# Nanobody variants against ribosomal protein bL21

The target was large ribosomal subunit protein bL21 from Spirochaetia: MTVMQAVIQVGGKQYRVAQDTVFFAELTGTEPGKDLTINEVLSVSGNGQIKVGQPFLSGASVTAKVVEEVKGPKIVGVFYRTKKHNHRKWGHRQSYHKLQVTSIKA

The starting binder was a nanobody, numbered sequentially along its chain: EVQLVESGGGVVQPGGSLRLSCAASGFTVRYNAMFWYRQAAGIERELIAAIYASGSTDYVDSVKGRFTISRDNSENTMYLQMNSLRAEDTGLYYCARKLTILFPGEDEYDFDSWGQGTLVTVSS

In silico complex, binder last:
């Protein structure tokens, strides 16, 4: 058994996610506290199999909860706590949605 | 500091039962995907059960119907109830929290934490 993963596209960027993965994307148009359904699924893999879209898998979707809106300085603080990572410019004063994947439908 | 401590392993006859515990500190079990792995001699470590933040679960086919993953959020502890044990279930059992965070821009970081393992021996 391997954990199911999907490559999804959100805001023109691609993310490799599994259930409960946390990711930060540009503002999605969905309010914090609500679910976002992502239909732009490029691939799904797990249990020795992979399905690849051209470019997207029909019938596949990923649901994520929009947890909160955060600004770049707050995201930089998360980097410090988890990795002592050097700062990148993407974090300053820009707003992002923090998302957590709740399900993957293949 | 994240720590995971397994307990409950031991020697049991075929058909017997054991309950493994995974006490967690440094994070909250309720909000994280949690996993049980096992490693038999000469074999790579395999994922056997998962419990997700939602409470949903997954199992490898060889343990379905015999093993039950669960958690007690008030004690910050995950469990594996193992029933109808077989000789092939012998091995070192690990709990894990696997956390992937994807930051804007391109970087992916895995923050995996493992316990020390607890030994389960099913002797004929």
């Amino acid at each position: 058994m391997t954990v199911m993963q999907a490559v999804i596209q959100v805001g023109g960027k691609q993310y490799r996610v599994a259930q409960d993965t946390v990711f930060f994307a540009e503002l999605t148009g969905t309010e914090p506290g609500k679910d976002l359904t992502i239909n732009e699924v490029l691939s799904v893999s797990g249990n020795g199999q992979i399905k690849v879209g051209q470019p997207f898998l029909s019938g596949a979707s990923v649901t994520a909860k929009v947890v909160e809106e955060v600004k770049g300085p707050k995201i930089v603080g998360v980097f410090y706590r988890t990795k002592k990572h050097n700062h990148r410019k993407w974090g300053h004063r820009q707003s992002y949605h923090k998302l957590q994947v709740t399900s993957i439908k293949a | 500091e994240v720590q995971l401590v397994e307990s409950g392993g031991g020697v049991v006859q075929p058909g017997g039962s054991l309950r493994l515990s995974c006490a967690a500190s440094g994070f909250t079990v309720r909000y994280n995907a949690m996993f049980w792995y096992r490693q038999a001699a000469g074999i790579e470590r395999e994922l056997i059960a998962a419990i997700y933040a939602s409470g949903s679960t997954d199992y490898v086919d060889s343990v379905k119907g015999r093993f039950t993953i669960s958690r007690d959020n008030s004690e910050n502890t995950m469990y594996l109830q193992m029933n109808s044990l077989r000789a092939e279930d012998t091995g070192l059992y690990y709990c894990a929290r696997k956390l992937t965070i994807l930051f804007p821009g391109e970087d992916e970081y895995d923050f995996d934490s493992w316990g020390q393992g607890t030994l389960v021996t099913v002797s004929s």

All structures and binding outcomes described here came from computation, and none was measured.

## The CDR2 and CDR3 contacts

Step 1 made the mutation A53H in CDR2 of the starting design, which served as the first reference. The binder's Ala53 had hydrogen-bonded through its backbone to the target's Asp20. Predicted affinity after A53H stood below that of the reference, so alanine stayed. The variant could not be placed reliably on the target, though one possible reason for the loss was that a ring crowded this close backbone contact.

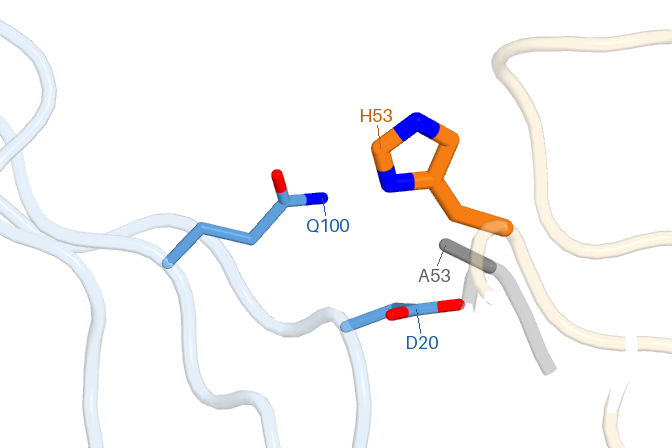
A53H beside target Asp20 and Gln100, with the old side chain in gray, the new one in orange and target residues in blue. Throughout, dashed lines are the polar contacts of just the one model drawn; the text counts only contacts that most of the models share.

Step 2 combined D58W and P104M. In CDR2, Asp58 had rested against target Met1. In CDR3, Pro104 had nestled among target Phe24, Ile75, Trp90 and Tyr96, with a backbone hydrogen bond to Trp90. For the binder carrying both, the computed association was disfavored relative to the reference, and neither was kept. No dependable structure emerged, and either larger side chain could have been responsible.

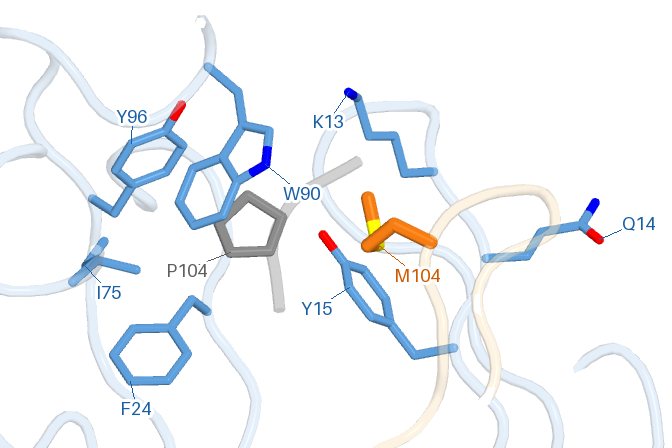
P104M laid onto the earlier pose, near target Phe24, Ile75, Trp90 and Tyr96.

Step 3 introduced L102I. The binder's Leu102 had lain against target Tyr15, Thr21 and Phe23, while its backbone hydrogen-bonded to the backbones of Val22 and Phe24. Predicted binding after L102I was far better than that of the reference, and this variant became the new reference.

Ile102 kept the same partners, and its neighbor Ile101 gained a contact with target Val22. Isoleucine branches at the beta carbon and favors an extended backbone, so it may have steadied the strand-like pairing while remaining large enough to cover the same surface.

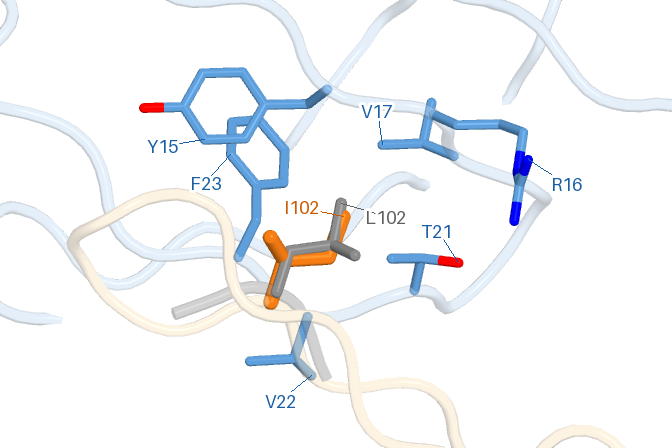
L102I with target Tyr15, Thr21, Val22 and Phe23.

## The CDR1 rim

Step 4 made Y31T, at a CDR1 position where tyrosine had only grazed target Gln100. Under Y31T, the interface was predicted to become stronger, and the mutation joined L102I in the reference. Thr31 was just as marginally in touch with Gln100, so the contacts did not explain the gain.

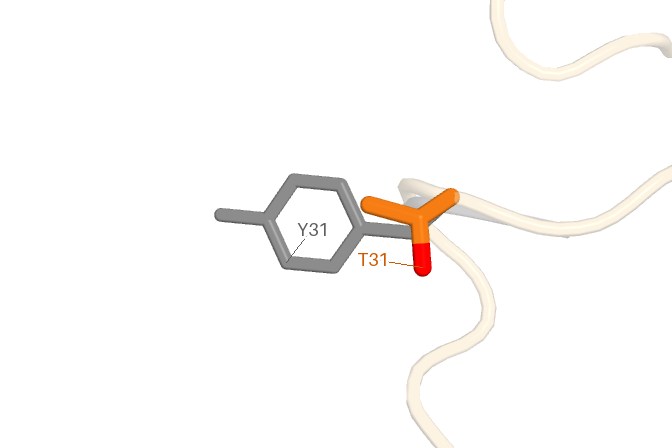
Y31T, with no target residue near enough to be drawn.

## The surfaces around target Phe24 and Gln19

Step 5 paired F103Y with P104V. The binder's Phe103 had contacted target Phe24, Ile75, Phe79 and Trp90, sharing much of this hydrophobic patch with Pro104. When introduced together, the mutations greatly impaired modelled binding and were dropped. The binding geometry was uncertain. Removing proline's ring may have loosened the loop, but this step could not separate that effect from the added hydroxyl.

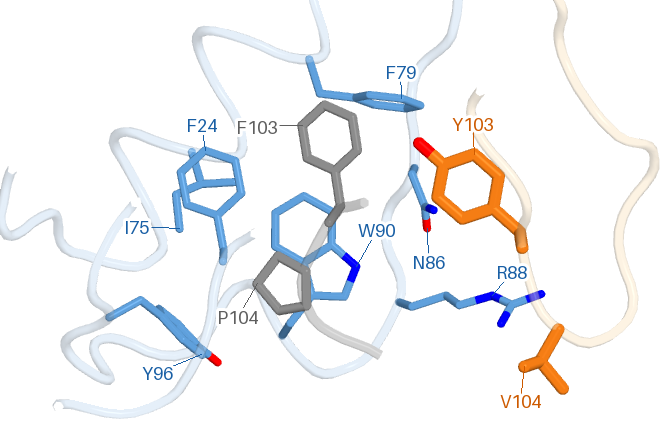
F103Y and P104V laid onto the earlier pose, among target Phe24, Ile75, Phe79, Trp90 and Tyr96.

Step 6 tested Y52T in CDR2, where Tyr52 had leaned on target Gln19. Computed affinity after Y52T stood far below that of the reference, and tyrosine was retained. No trustworthy complex was obtained. A short threonine probably could not replace the broad face that an aromatic ring offers to a glutamine side chain.

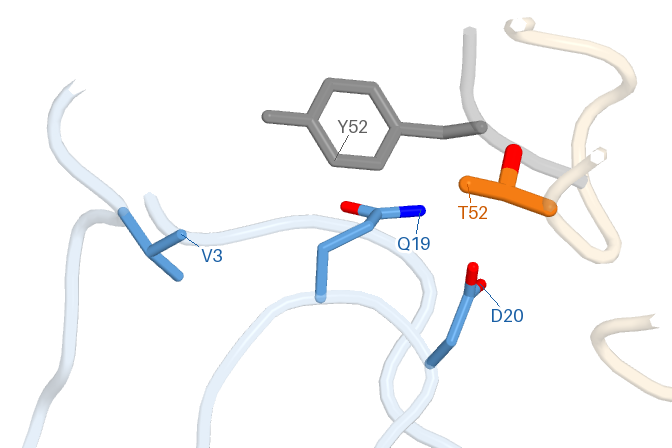
Y52T near target Val3, Gln19 and Asp20.

Step 7 brought I102T and Y109F into CDR3. Ile102 had covered target Tyr15, Thr21 and Phe23, and Tyr109 had touched target Phe79. For this double mutant, the predicted association was strongly disfavored, leaving the reference unchanged. Its contacts could not be assigned. Threonine kept the beta branch but was smaller and more polar, a plausible cost beside aromatic rings, although the hydroxyl lost at position 109 might also have mattered.

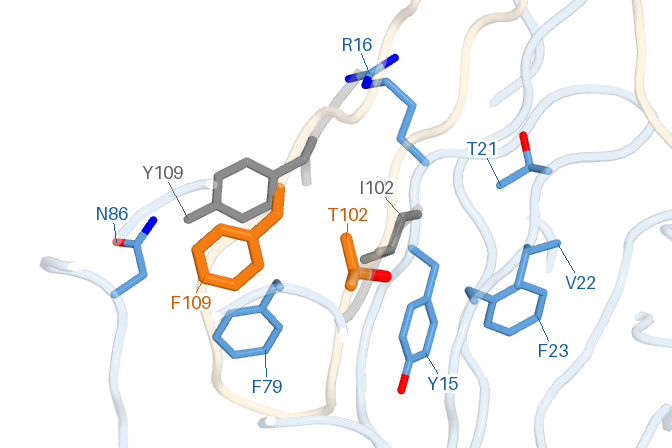
I102T and Y109F with target Tyr15, Thr21, Phe23 and Phe79.

Step 8 made F103R, replacing the binder ring that had sat among target Phe24, Ile75, Phe79 and Trp90. Binding after F103R was predicted to be far worse than that of the reference, and the mutation was discarded. The model gave no reliable arrangement of the two chains. The likely difficulty was stripping water from a charged group in a patch that offered no opposite charge.

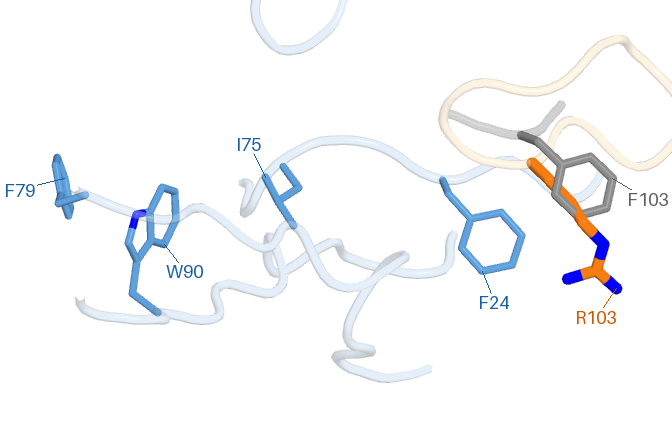
F103R among target Phe24, Ile75, Phe79 and Trp90.

Step 9 tried F103M at the same position, facing the same patch. Under F103M, the modelled interface became neither clearly stronger nor weaker, so the reference kept phenylalanine. Met103 reached the same target residues as the ring had, and binder Ile101 gained a contact with target Phe79. This suggested that a sizable nonpolar surface mattered more here than aromaticity itself.

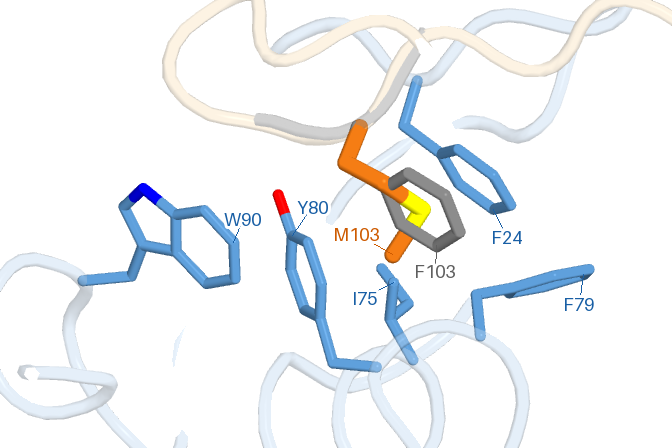
F103M with target Phe24, Ile75, Phe79, Tyr80 and Trp90.

## Along the target strand and its flanks

Step 10 combined Y52F and I101N. The binder's Tyr52 had met target Gln19, and its Ile101 had lain across target Val22 and Phe24. Introduced together, these mutations severely impaired predicted binding and were not carried forward. No clear placement was found. Asparagine probably suited the nonpolar Val22 and Phe24 poorly, but a role for the Tyr52 hydroxyl could not be excluded.

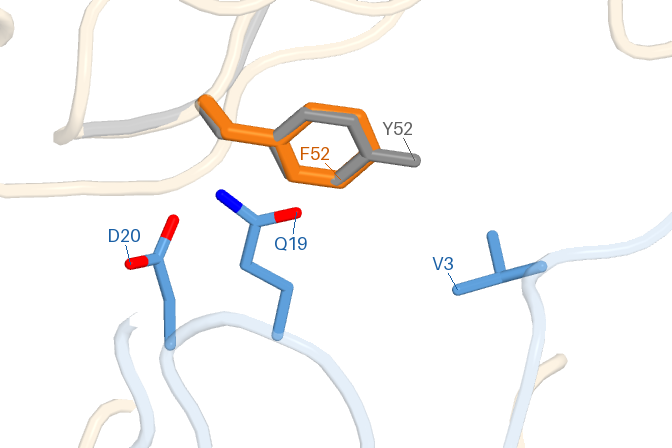
Y52F laid onto the earlier pose, near target Val3, Gln19 and Asp20.

Step 11 introduced A53Y at the alanine whose backbone had bonded to target Asp20. Expected affinity after A53Y stood far below that of the reference, which remained in place.

Tyr53 preserved the backbone bond. Elsewhere, binder Tyr52 gained contact with target Asp20 and binder Phe111 with target Phe79, while binder Phe35 lost its contact with target Val3. The bulky ring may have shifted how the nanobody sat, in keeping with the result for histidine. New contacts alone were thus no sign of a better design.

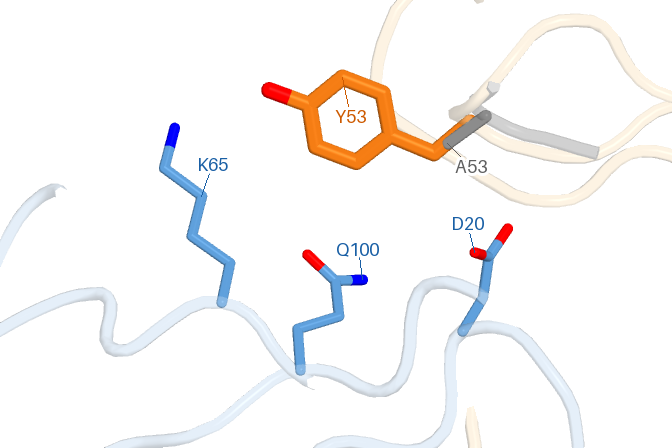
A53Y beside target Asp20, Lys65 and Gln100.

Step 12 joined I101F with P104S. Ile101 had touched target Val22 and Phe24, and Pro104 had fitted against target Phe24, Ile75, Trp90 and Tyr96. For the binder carrying this pair, the computed association was heavily disfavored, and both were set aside. There was no credible structure to inspect. Another variant lacking Pro104 had fared poorly, which hinted that its rigid ring mattered, although it had always been changed alongside another residue.

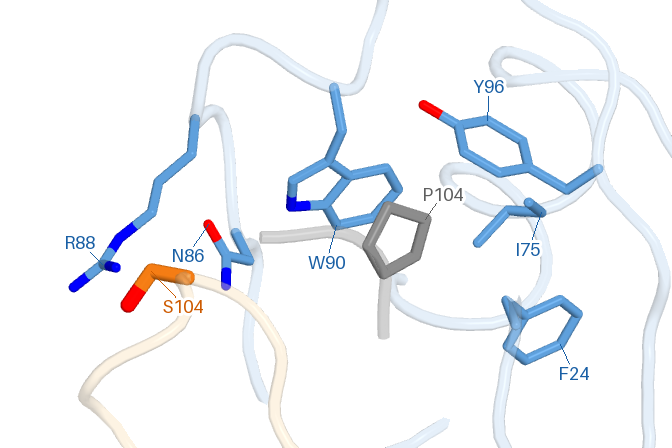
P104S laid onto the earlier pose, with target Phe24, Ile75, Trp90 and Tyr96.

Step 13 made Y59W and F111V. In CDR2, Tyr59 had merely brushed target Met1, while in CDR3, Phe111 had rested on target Thr82. Modelled binding was far worse than that of the reference, and neither mutation was kept. With the binder's position unresolved, added bulk at 59 and lost bulk at 111 both remained possible causes, perhaps acting through the nanobody's own fold.

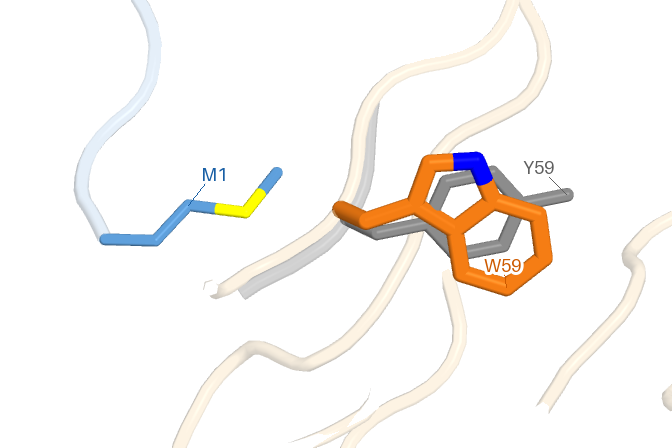
Y59W laid onto the earlier pose, next to target Met1.

Step 14 tested I101W alone, at the binder position lying over target Val22 and Phe24. Under I101W, the predicted strength of the interface stayed about the same, and the reference kept isoleucine.

Trp101 held both contacts and extended to target Val78 and Lys98, but binder Pro104 lost its backbone hydrogen bond to target Trp90. The gain and loss may have cancelled. Since position 101 could accept a large ring, P104S became the likelier cause of the decline in step 12.

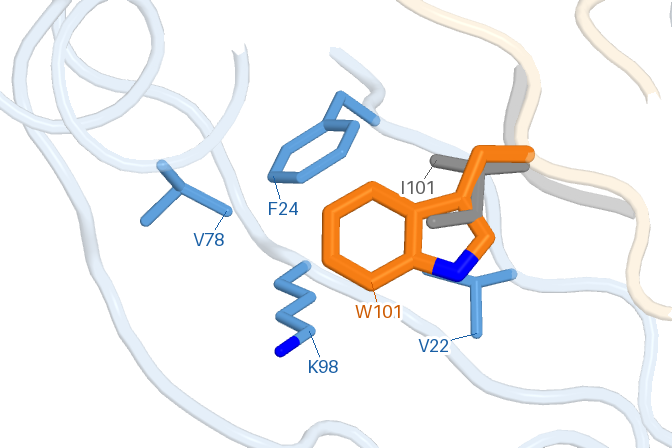
I101W with target Val22, Phe24, Val78 and Lys98.

Step 15 paired A53N with I102F. Ala53 had bonded to target Asp20, and Ile102 had paired with the target strand while touching Tyr15, Thr21 and Phe23. In this binder, the two mutations sharply impaired computed binding and were dropped. The complex could not be modelled with confidence. Each put a larger side chain where the binder's backbone approached the target closely, so crowding at either site was plausible.

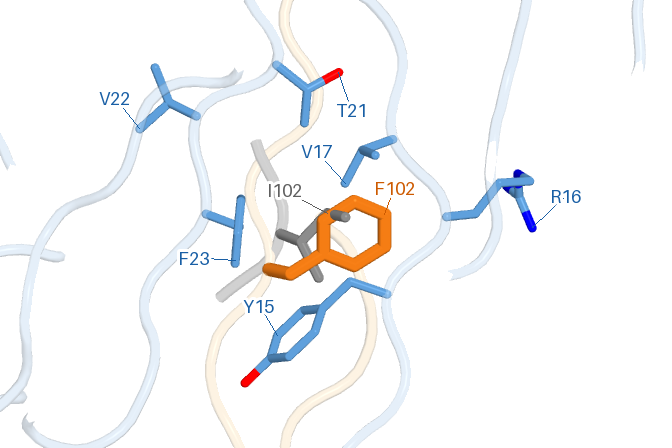
I102F with target Tyr15, Thr21, Val22 and Phe23.

## Around target Met1, Phe24 and Asp20

Step 16 combined D58E and F103Y. Asp58 had contacted target Met1, and Phe103 had contacted target Phe24, Ile75, Phe79 and Trp90. Predicted affinity after these mutations stood above that of the reference, and both were carried forward.

Glu58 still touched Met1, while Tyr103 retained Phe24, Ile75 and Trp90 but no longer reached Phe79. These contacts did not account for the improvement, and neither mutation could be credited alone. The result did show that tyrosine could be accommodated at 103, pointing to P104V as the more probable problem in step 5.

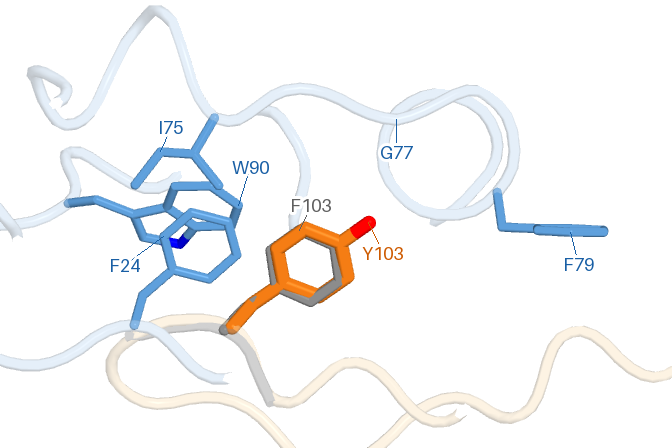
F103Y among target Phe24, Ile75, Phe79 and Trp90.

Step 17 introduced A53S and E106D. Ala53 had engaged target Asp20 through its backbone, whereas Glu106 in CDR3 had no lasting contact with the target. For the binder carrying both, the modelled association was favored over the reference, which it replaced.

Ser53 kept the backbone bond and also hydrogen-bonded to Asp20 through its side chain. In CDR1, Thr31 and Ala33 gained backbone hydrogen bonds to target Gln100 and Asp20, respectively. Asp106 only skimmed target Gln14. A small hydroxyl donor seemed well matched to the carboxylate in a spot where rings had done poorly, though a contribution from E106D could not be ruled out.

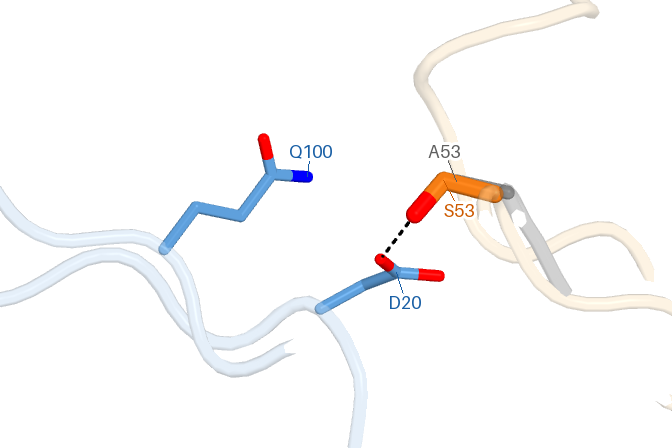
A53S beside target Asp20 and Gln100.

Step 18 made A33R and I102V. The binder's Ala33 had sat against target Asp20 and bonded to it through the backbone, and Ile102 had covered target Tyr15, Thr21 and Phe23. Binding was predicted to be far worse than that of the reference, so neither was adopted. No reliable structure was available to explain why. Arginine may have been too large despite the nearby negative charge, or valine too short to fill the space left by isoleucine.

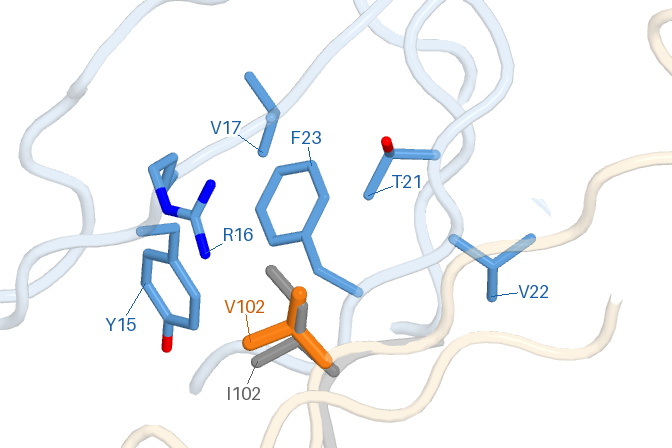
I102V with target Tyr15, Thr21, Val22 and Phe23.

## The whole interface

The best design was that of step 17, which carried Y31T, A53S, D58E, L102I, F103Y and E106D. It was predicted to bind far better than the starting design, and its interface was modelled with confidence.

Its sequence was: EVQLVESGGGVVQPGGSLRLSCAASGFTVRTNAMFWYRQAAGIERELIAAIYSSGSTEYVDSVKGRFTISRDNSENTMYLQMNSLRAEDTGLYYCARKLTIIYPGDDEYDFDSWGQGTLVTVSS

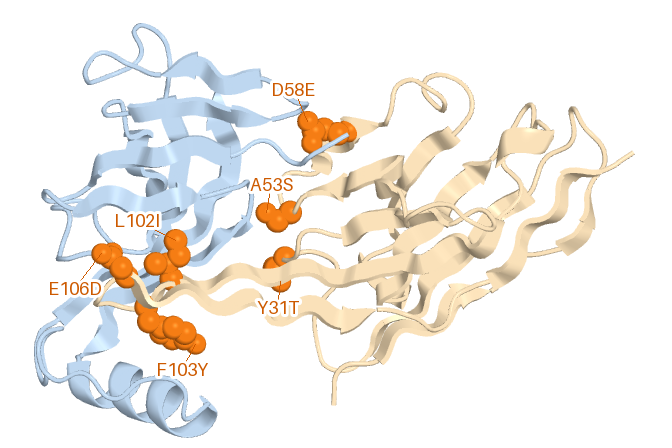
The whole final complex, with the target in pale blue, the binder in pale orange and side chains that differ from the start as orange spheres.

The predictions favored a binder whose CDR3 ran along the target strand, with Thr100 and Ile102 bonding backbone to backbone at target Val22 and Phe24. Position 102 did best with isoleucine, which gave the only large gain from a single mutation. Threonine, valine and phenylalanine there appeared only in double mutants that fared much worse. Position 101 accepted a hydrophobic side chain as large as tryptophan.

Against the patch around target Phe24, the predictions favored a large, uncharged residue at 103 followed by proline at 104. In the final model, Tyr103 touched only Phe24, while Pro104 also reached target Ile75, Trp90 and Tyr96. Farther along the loop, Asp107 met target His85.

At target Gln19 and Asp20, the favored arrangement was tyrosine at 52 and small residues at 33 and 53, with Ser53 bonding to Asp20 and Ser56 to Gln19. The binder's Phe35 against target Val3, and its Leu47 and Val60 against target Met1, added nonpolar contacts but were never varied.

The changes that the predictions most clearly disfavored were a ring at 53, threonine at 52 and arginine at 103. Less certain, because they were tested only in pairs, were the cautions against a polar residue at 101 or 102, bulk at 33 and replacing Pro104.